# Mutating a nanobody against a bacterial FkbM-family methyltransferase

Target, a bacterial FkbM-family methyltransferase: MISIAKNMLKGVFPGLYRGGQSKKIQIRLEGPHGVLRFEALSPVENHRIANYGDEREFLNFFLSKLIPQDIVFDIGASVGLFSIHAASLLEQGKVIAFEPDFETLERLKFNVKLNKQLTNIHYISWAVSDTQSEATLYTDGASGCAPTLKKQIGRSNAPRGEIKIKTNTLDNALSTGELPLPTALKIDIEGAEILCIKGAQQLLKGEFGRKPRLIFLEAHPDFLKSFNSNVEEVDDIIKKNGYTSIWMRERDNQIHSCYLVN

Starting nanobody, numbered sequentially along the chain: EVQLVESGGGLVQPGGSLRLSCAASGFTVSSYLMGWFRQAPGQEREFVAAIYRTEDITDYSDSAEGRFTISRDNAKNTVYLQMNSLKPEDTGVYFCARLPRYAGGKPDYVWGQGTQVTVSS

Here is the predicted structure of the unmutated complex.
């Protein structure tokens, strides 16, 4: 408790604790089987790691539902908070971490390397969508910031940069042998969750022979509007594919959910 | 014409090693899910190892995990199975395969002719 809170304060306000130096911050978090190591290069990264991005409850629930043989797709892996924690639990399983922003992906790989015992994390650099195409990813300009496939309308989240990326669907990646079938999906892609779900219909219907046992979703109501969608549509599609909501929590601008296969 | 040709089998003592090769023609091995299977006399063909298009992602049977390594050389259009710490129960015919897509319908495996591995003192 005290050490975690102390690290969060140091992580959120590095200048306050270090006399104004904006430097690399080494962060140690309690993992399921020991300490997990991270490094933050920015206040945004530090918040996402040391503060768990205000997602401590969601992370704890996510980890509580995994089994050692799970194959976890961490869609929107960012700097690796969920991926690294999950990988430490998966003695026979693996994590496939999807992060299309090249700079963030390099940060993820760096954090994984700080945990040399973890050999079960793999990386995918295309954006999970409903099409195989090229798209523009809009970024906030700082490492660890949340990129999105749509230009967001809003003052606090206006994008600062653009990069060109490839998109693919989960269905295509699975059907063509790019990736193994997942047993759990964790989806956090800033409004593109509707595209992910639409591009995964064969998977979610079990047409590949096995459905994911679990779906963990961070839904973004405001960003979903930019995709002409809403949380209800995403929820309805998942449930129509034979899933039941077993956990839900609301935050200011996000909804965290878990769905269990029927 | 799509073909898979295995080689590298033979007689080896328990604890020994062999490296199997699977030369492919008529398609590019890196564009498909590729695998190795084996069949002992009187038994069904069983899964040994697979390599995904994402090259660092592999799967192994329980009996192969920790002892066998699947790999591929894209320049030679060849898939390999390195077999270490061989046991008599590893004896059988080893087949290279291009695995079918997971999408529905009839499974569409492409098989090689097989190469014999015998582990015996």
């Amino acid at each position: 408790m005290i050490s975690i809170a102390k690290n969060m304060l140091k992580g959120v306000f590095p200048g306050l604790y270090r006399g104004g130096q904006s430097k690399k911050i080494q962060i140690r978090l309690e993992g399921p089987h020991g300490v997990l190591r991270f490094e933050a290069l920015s206040p945004v990264e530090n918040h996402r790691i040391a503060n768990y991005g205000d997602e401590r409850e969601f992370l704890n629930f996510f980890l509580s539902k995994l089994i050692p043989q799970d194959i976890v797709f961490d869609i929107g892996a960012s700097v690796g908070l969920f991926s690294i924690h999950a990988a430490s639990l998966l003695e026979q399983g693996k994590v496939i971490a999807f992060e299309p922003d090249f700079e963030t992906l390099e940060r993820l790989k760096f954090n994984v390397k700080l945990n040399k015992q973890l050999t079960n994390i793999h990386y995918i650099s295309w954006a999970v969508s409903d099409t195989q195409s090229e798209a523009t990813l809009y970024t906030d300009g700082a490492s660890g910031c949340a990129p999105t496939l749509k230009k967001q309308i809003g003052r606090s989240n206006a994008p600062r940069g653009e990069i060109k990326i490839k998109t693919n669907t989960l269905d295509n990646a699975l059907s063509t042998g790019e990736l193994p079938l997942p047993t759990a999906l964790k989806i956090d892609i800033e409004g593109a969750e509707i595209l992910c779900i639409k591009g995964a219909q064969q998977l979610l219907k079990g047409e590949f022979g096995r459905k994911p046992r679990l779906i963990f979703l961070e839904a973004h109501p405001d960003f979903l509007k930019s995709f002409n969608s809403n949380v209800e549509e995403v929820d309805d599609i998942i449930k129509k594919n034979g899933y039941t909501s077993i956990w839900m929590r609301e935050r200011d601008n996000q909804i965290h959910s878990c769905y269990l296969v029927n | 014409e799509v073909q898979l040709v295995e080689s590298g089998g033979g007689l080896v003592q328990p604890g020994g090693s062999l490296r199997l090769s699977c030369a492919a023609s008529g398609f590019t091995v890196s564009s498909y899910l590729m695998g190795w299977f084996r069949q002992a006399p009187g038994q069904e063909r069983e899964f040994v190892a697979a390599i995904y298009r994402t090259e660092d992602i592999t799967d192994y049977s329980d009996s192969a995990e920790g002892r066998f390594t699947i790999s591929r050389d894209n320049a030679k259009n060849t898939v390999y199975l390195q077999m270490n710490s061989l046991k008599p129960e590893d004896t059988g015919v080893y087949f290279c395969a291009r695995l079918p897509r997971y999408a529905g319908g009839k499974p569409d495996y492409v098989w090689g002719q097989g190469t014999q591995v015998t582990v015996s003192s």

All structures and binding effects here are computational predictions, not measurements.

## R53K/D56R/Y102K/A103P

In the starting nanobody, the first baseline, CDR2's R53 lies along target T176–E178 and hydrogen-bonds to T176, while D56 bonds to target H122. In CDR3, Y102 rests on target F208, which A103 grazes. Predicted affinity after these mutations stands far below the baseline's. No reliable pose emerges, so the damage cannot be traced to one contact.

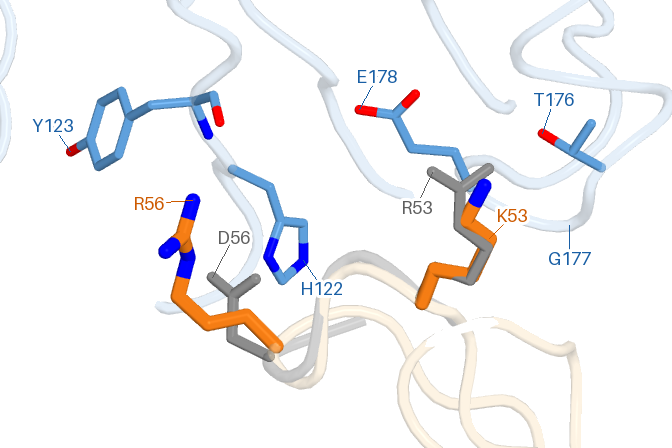
R53K/D56R overlaid on the baseline pose near target H122 and T176–E178, with old side chains gray, new ones orange and target residues blue. Only one of the repeated predictions is pictured each time, with dashes for its possible hydrogen bonds; the text follows the consensus of the predictions, so the two can differ.

## R53Y/T54R

Binder R53 and T54 pair backbone to backbone with target G177 and E178. This mutant is expected to bind far less tightly than the baseline. Its placement is uncertain; two bulky replacements may disturb that close pairing.

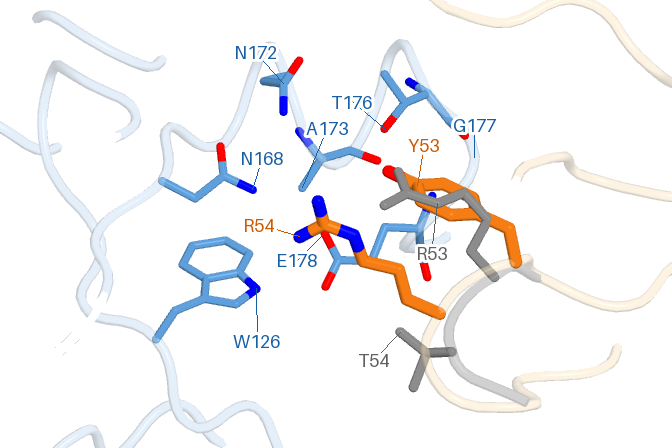
R53Y/T54R overlaid on the baseline pose near target W126 and T176–E178.

## Y52H/Y102H/A103M/G104N

Binder Y52 covers target E178–P180 and Y102 meets target F208, while A103 and G104 skim target E207. The mutant's computed affinity trails the baseline's by a wide margin. It has no dependable pose, possibly because both tyrosines give way to smaller, more polar rings.

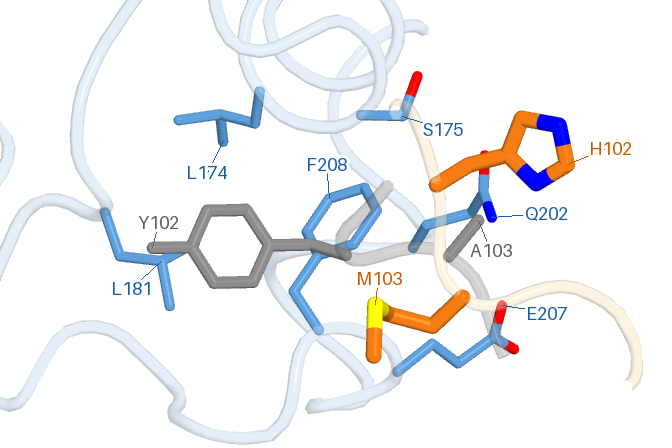
Y102H/A103M overlaid on the baseline pose near target Q202, E207 and F208.

## S31D/R53Q/Y102V/A103R

S31, in CDR1, grazes target T176, the hydrogen-bond partner of binder R53; Y102 and A103 face target F208. Predicted affinity falls far below the baseline's. The complex is too uncertain to separate the mutations' effects.

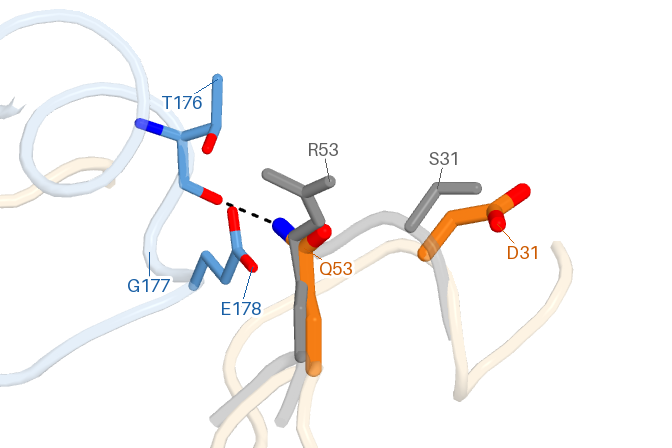
R53Q and S31D beside target T176–E178.

## S31A/L33I/Y52T/D59G

Binder S31 and L33 brush target T176, Y52 covers target E178–P180, and D59 forms a salt bridge with target K94. This mutant is modelled as binding far less tightly than the baseline. No clear pose remains, and removing both an aromatic surface and a charge pair is a plausible cause.

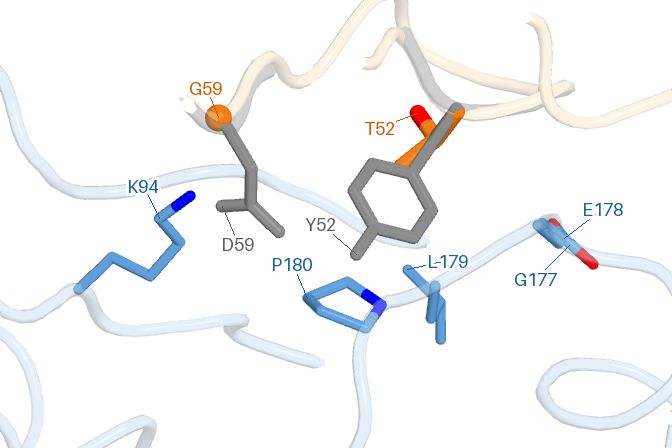
Y52T/D59G overlaid on the baseline pose near target K94 and G177–P180.

## S31F/Y52A/R101L/Y102S

Binder S31 and R101 lightly touch target T176, while the two tyrosines lie against target E178–P180 and F208. Computed affinity lags far behind the baseline's. There is no trustworthy pose, perhaps because alanine and serine cannot fill the space the rings leave.

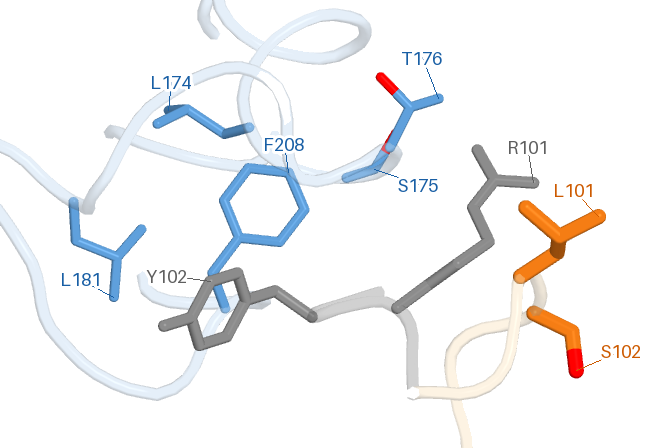
R101L/Y102S overlaid on the baseline pose near target S175, L181 and F208.

## R53Q/D59E

Binder R53 hydrogen-bonds to target T176, and D59 pairs with target K94. Predicted affinity stands far below the baseline's, with no settled pose. Glutamine removes a positive charge near target E178 and glutamate lengthens the salt-bridging side chain; either could be responsible.

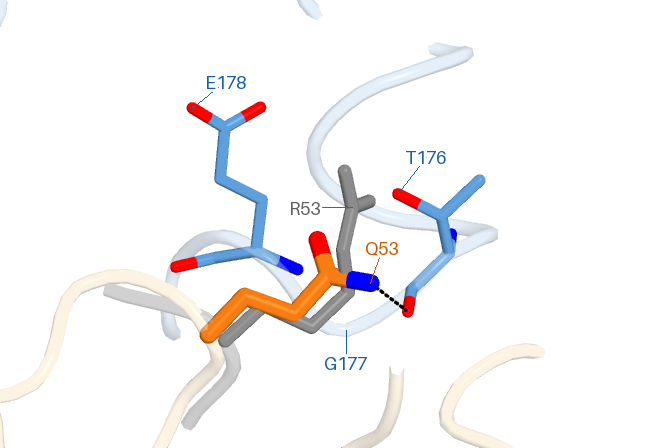
R53Q beside target T176–E178.

## T54N

Binder T54 hydrogen-bonds to the backbone of target E178 through both its main chain and its hydroxyl. Taken alone, T54N is expected to bind less tightly than the baseline. N54 only skims target Y123, I124 and E178, and binder D56 loses its hold on target H122. Threonine's short reach probably places a hydroxyl where asparagine's longer amide cannot substitute.

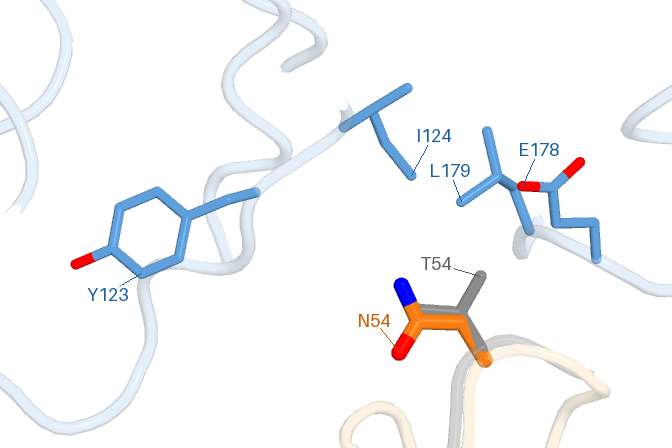
T54N beside target Y123, I124, E178 and L179.

## P100R

P100, in CDR3, makes no lasting contact with the target. The predicted affinity conferred by P100R exceeds the baseline's, and this mutant becomes the baseline. R100 makes no lasting contact either, but binder L33 now packs against target G177, and binder G105 gains a backbone hydrogen bond with target G209. The benefit looks indirect: removing proline's constraint may let CDR3 settle differently.

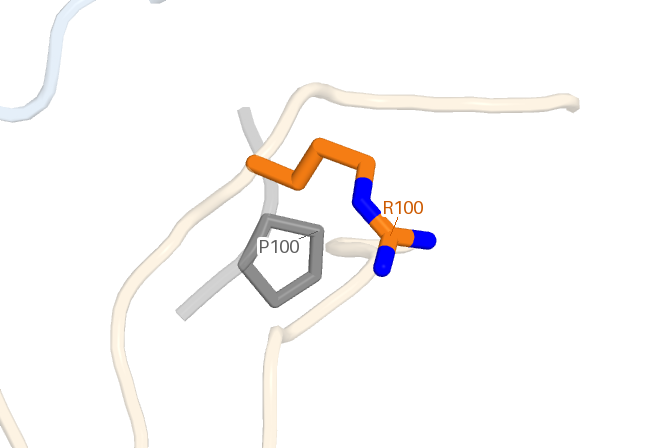
P100R, with no target residue close enough to draw.

## I57Y

I57, in CDR2, sits against target H122 and P180. Modelled affinity after I57Y stands far below the baseline's. No reliable pose is found, which suggests that a tyrosine ring fits poorly in a spot suited to a compact, branched side chain.

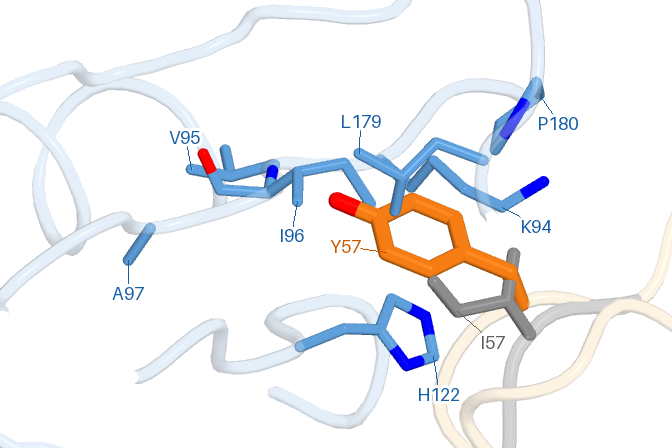
I57Y overlaid on the baseline pose near target I96, H122 and P180.

## Y52L/I57L

Binder Y52 and I57 both press on target P180. The double mutant is predicted to bind far less tightly than the baseline. It cannot be placed with confidence although both positions stay hydrophobic, so shape probably matters at one or both.

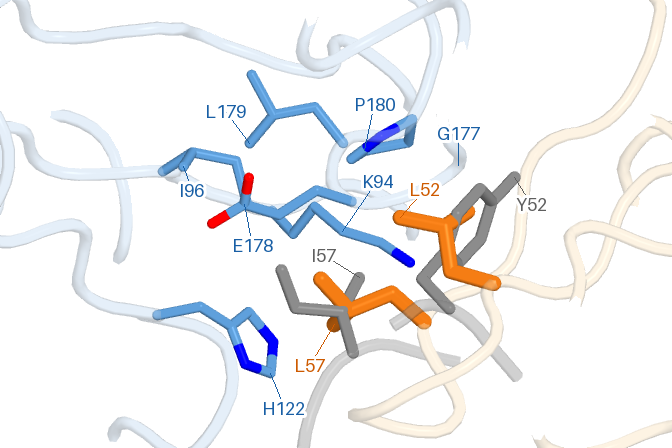
Y52L/I57L beside target H122 and G177–P180.

## D56G/L99I

Binder D56 touches and hydrogen-bonds to target H122, while L99 in CDR3 grazes target S175–G177. The pair's computed affinity exceeds the baseline's, and both mutations are carried forward.

G56 now only brushes target H122, and I99 has no steady contact. Binder R101, however, settles against target S175, pairs with its backbone and hydrogen-bonds to the backbone of target L174. Binder Y102 loses its packing on target S175 and F208, and G105 its bond to target G209. Better anchoring of R101 may outweigh these losses, though neither mutation can be credited alone.

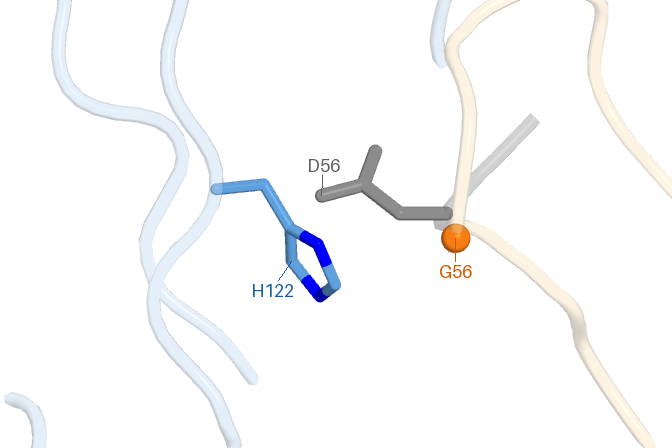
D56G beside target H122.

## R53V/R101Y

Binder R53 hydrogen-bonds to target T176. R101 now bonds to the backbones of target L174, S175 and L179 and lies against S175, L181 and F208. Predicted affinity after R53V/R101Y stands below the baseline's.

V53 keeps the backbone pairing and packing but loses the bond to target T176. Y101 still touches target S175 and F208 but forms no hydrogen bonds. Arginine can donate to several carbonyls at once, which tyrosine cannot, and this likely explains part of the loss.

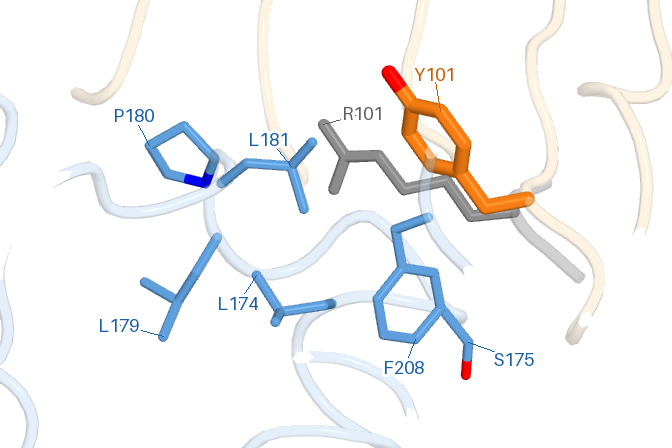
R101Y beside target L174, S175, L179, L181 and F208.

## Y102L/A103G/G104L/P107S

In CDR3, Y102 now only grazes target E207 and F208, A103 rests on target Q202, G104 pairs with the backbone of target E207, and P107 has no steady contact. This mutant is expected to bind more tightly than the baseline and replaces it.

L104 keeps the backbone bond and adds packing against target E207, while binder R101 gains a further hydrogen bond to target S175. L102 and G103 touch the target only lightly, and S107 stays free. The added leucine surface and a better-seated R101 may both help, but no mutation is isolated.

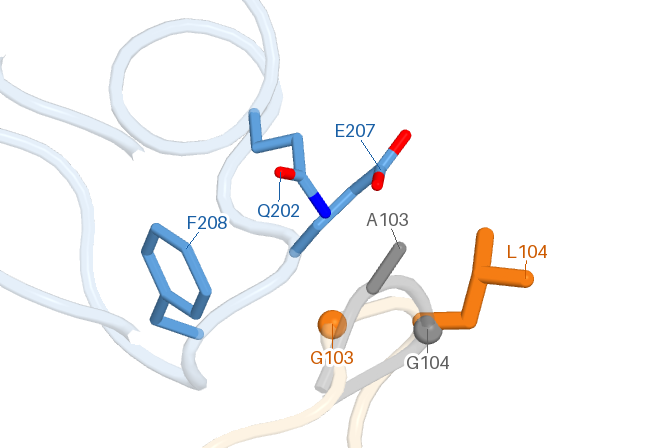
A103G/G104L beside target Q202, E207 and F208.

## Y52H/L104T

Binder Y52 covers target E178–P180, and L104 holds target E207. The modelled affinity conferred by Y52H/L104T trails the baseline's. H52 keeps the tyrosine's partners and adds target G177, whereas T104 loses both the packing and the backbone bond at target E207. This points toward position 104, although histidine may also carry a cost.

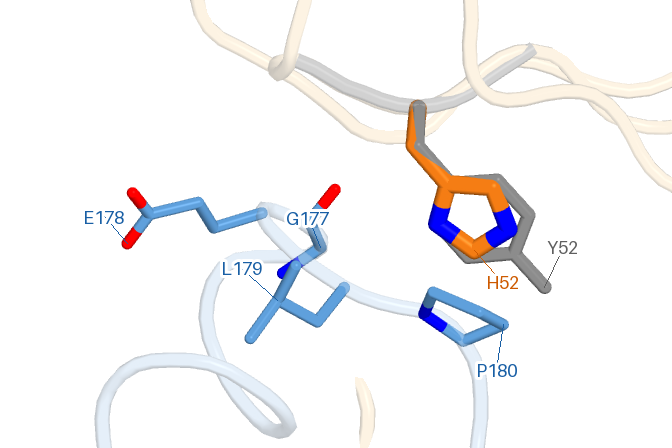
Y52H beside target G177–P180.

## L33I

L33, in CDR1, rests on target G177. Predicted affinity after L33I stands below the baseline's. I33 keeps that contact and binder R53 gains a bond to the backbone of target T176. However, binder Y52 and R53 lose their packing on target E178, and R101 loses its backbone pairing with target S175. Branching closer to the backbone may nudge the neighboring loops out of place.

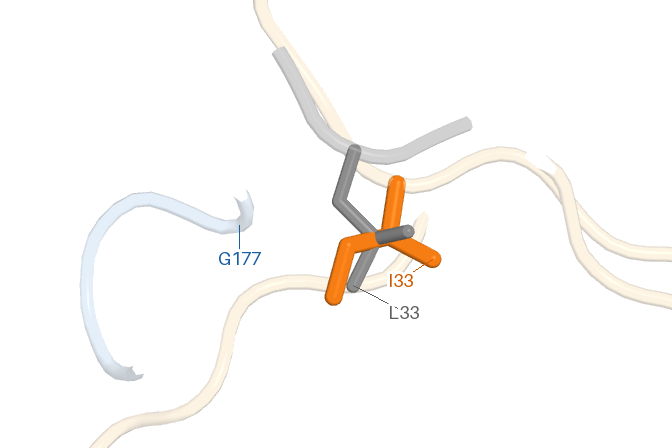
L33I beside target G177.

## S31E/Y52R

Binder S31 grazes target T176, and Y52 lies across target E178–P180. This mutant is predicted to bind far less tightly than the baseline. It has no convincing pose; flexible, charged arginine may be a poor substitute for the flat ring, though S31E could contribute.

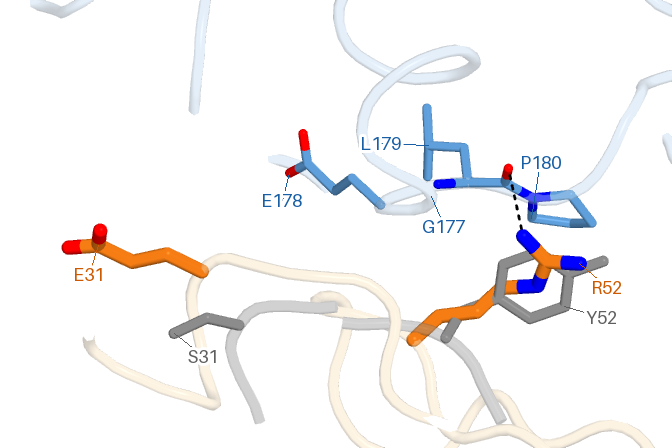
Y52R and S31E beside target G177–P180.

## The final design

The best design carries D56G/L99I/P100R/Y102L/A103G/G104L/P107S. It is predicted to bind far better than the starting nanobody, with a confidently modelled interface.

Final sequence: EVQLVESGGGLVQPGGSLRLSCAASGFTVSSYLMGWFRQAPGQEREFVAAIYRTEGITDYSDSAEGRFTISRDNAKNTVYLQMNSLKPEDTGVYFCARIRRLGLGKSDYVWGQGTQVTVSS

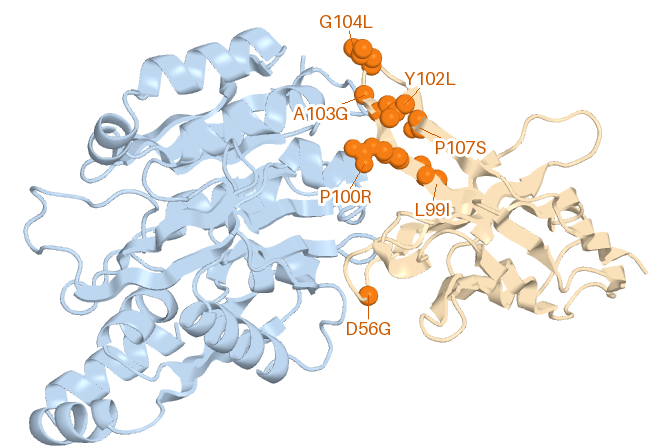
The final complex, with the target pale blue, the binder pale orange and side chains that differ from the start as orange spheres.

## What this target wants from a binder

The predictions favor a binder that grips target L174–L181, largely through that stretch's backbone. In CDR2, they favor tyrosine at 52 over target E178–P180, threonine at 54 for the backbone of target E178, and isoleucine at 57 against target H122 and P180. Binder R53 bonds to target T176 and D59 pairs with target K94; both appear worth keeping, although they, like Y52, are only ever mutated alongside other residues. In CDR1, leucine is favored over isoleucine at 33.

In CDR3, the favored arrangement has arginine at 101 bonding to the backbones of target L174, S175 and L179, with L104 and G105 pairing with the backbone of target E207. Every predicted gain includes a CDR3 mutation at a position with little or no target contact, suggesting that the way this loop is presented matters. The bond from binder D56 to target H122 and the ring of binder Y102 both appear dispensable in the combinations carried forward.

The predictions disfavor a bulky ring at binder position 57, asparagine at 54, and combinations that replace Y52, R53, D59, R101 or L104. Even conservative swaps around the CDR2 contacts can lower predicted affinity.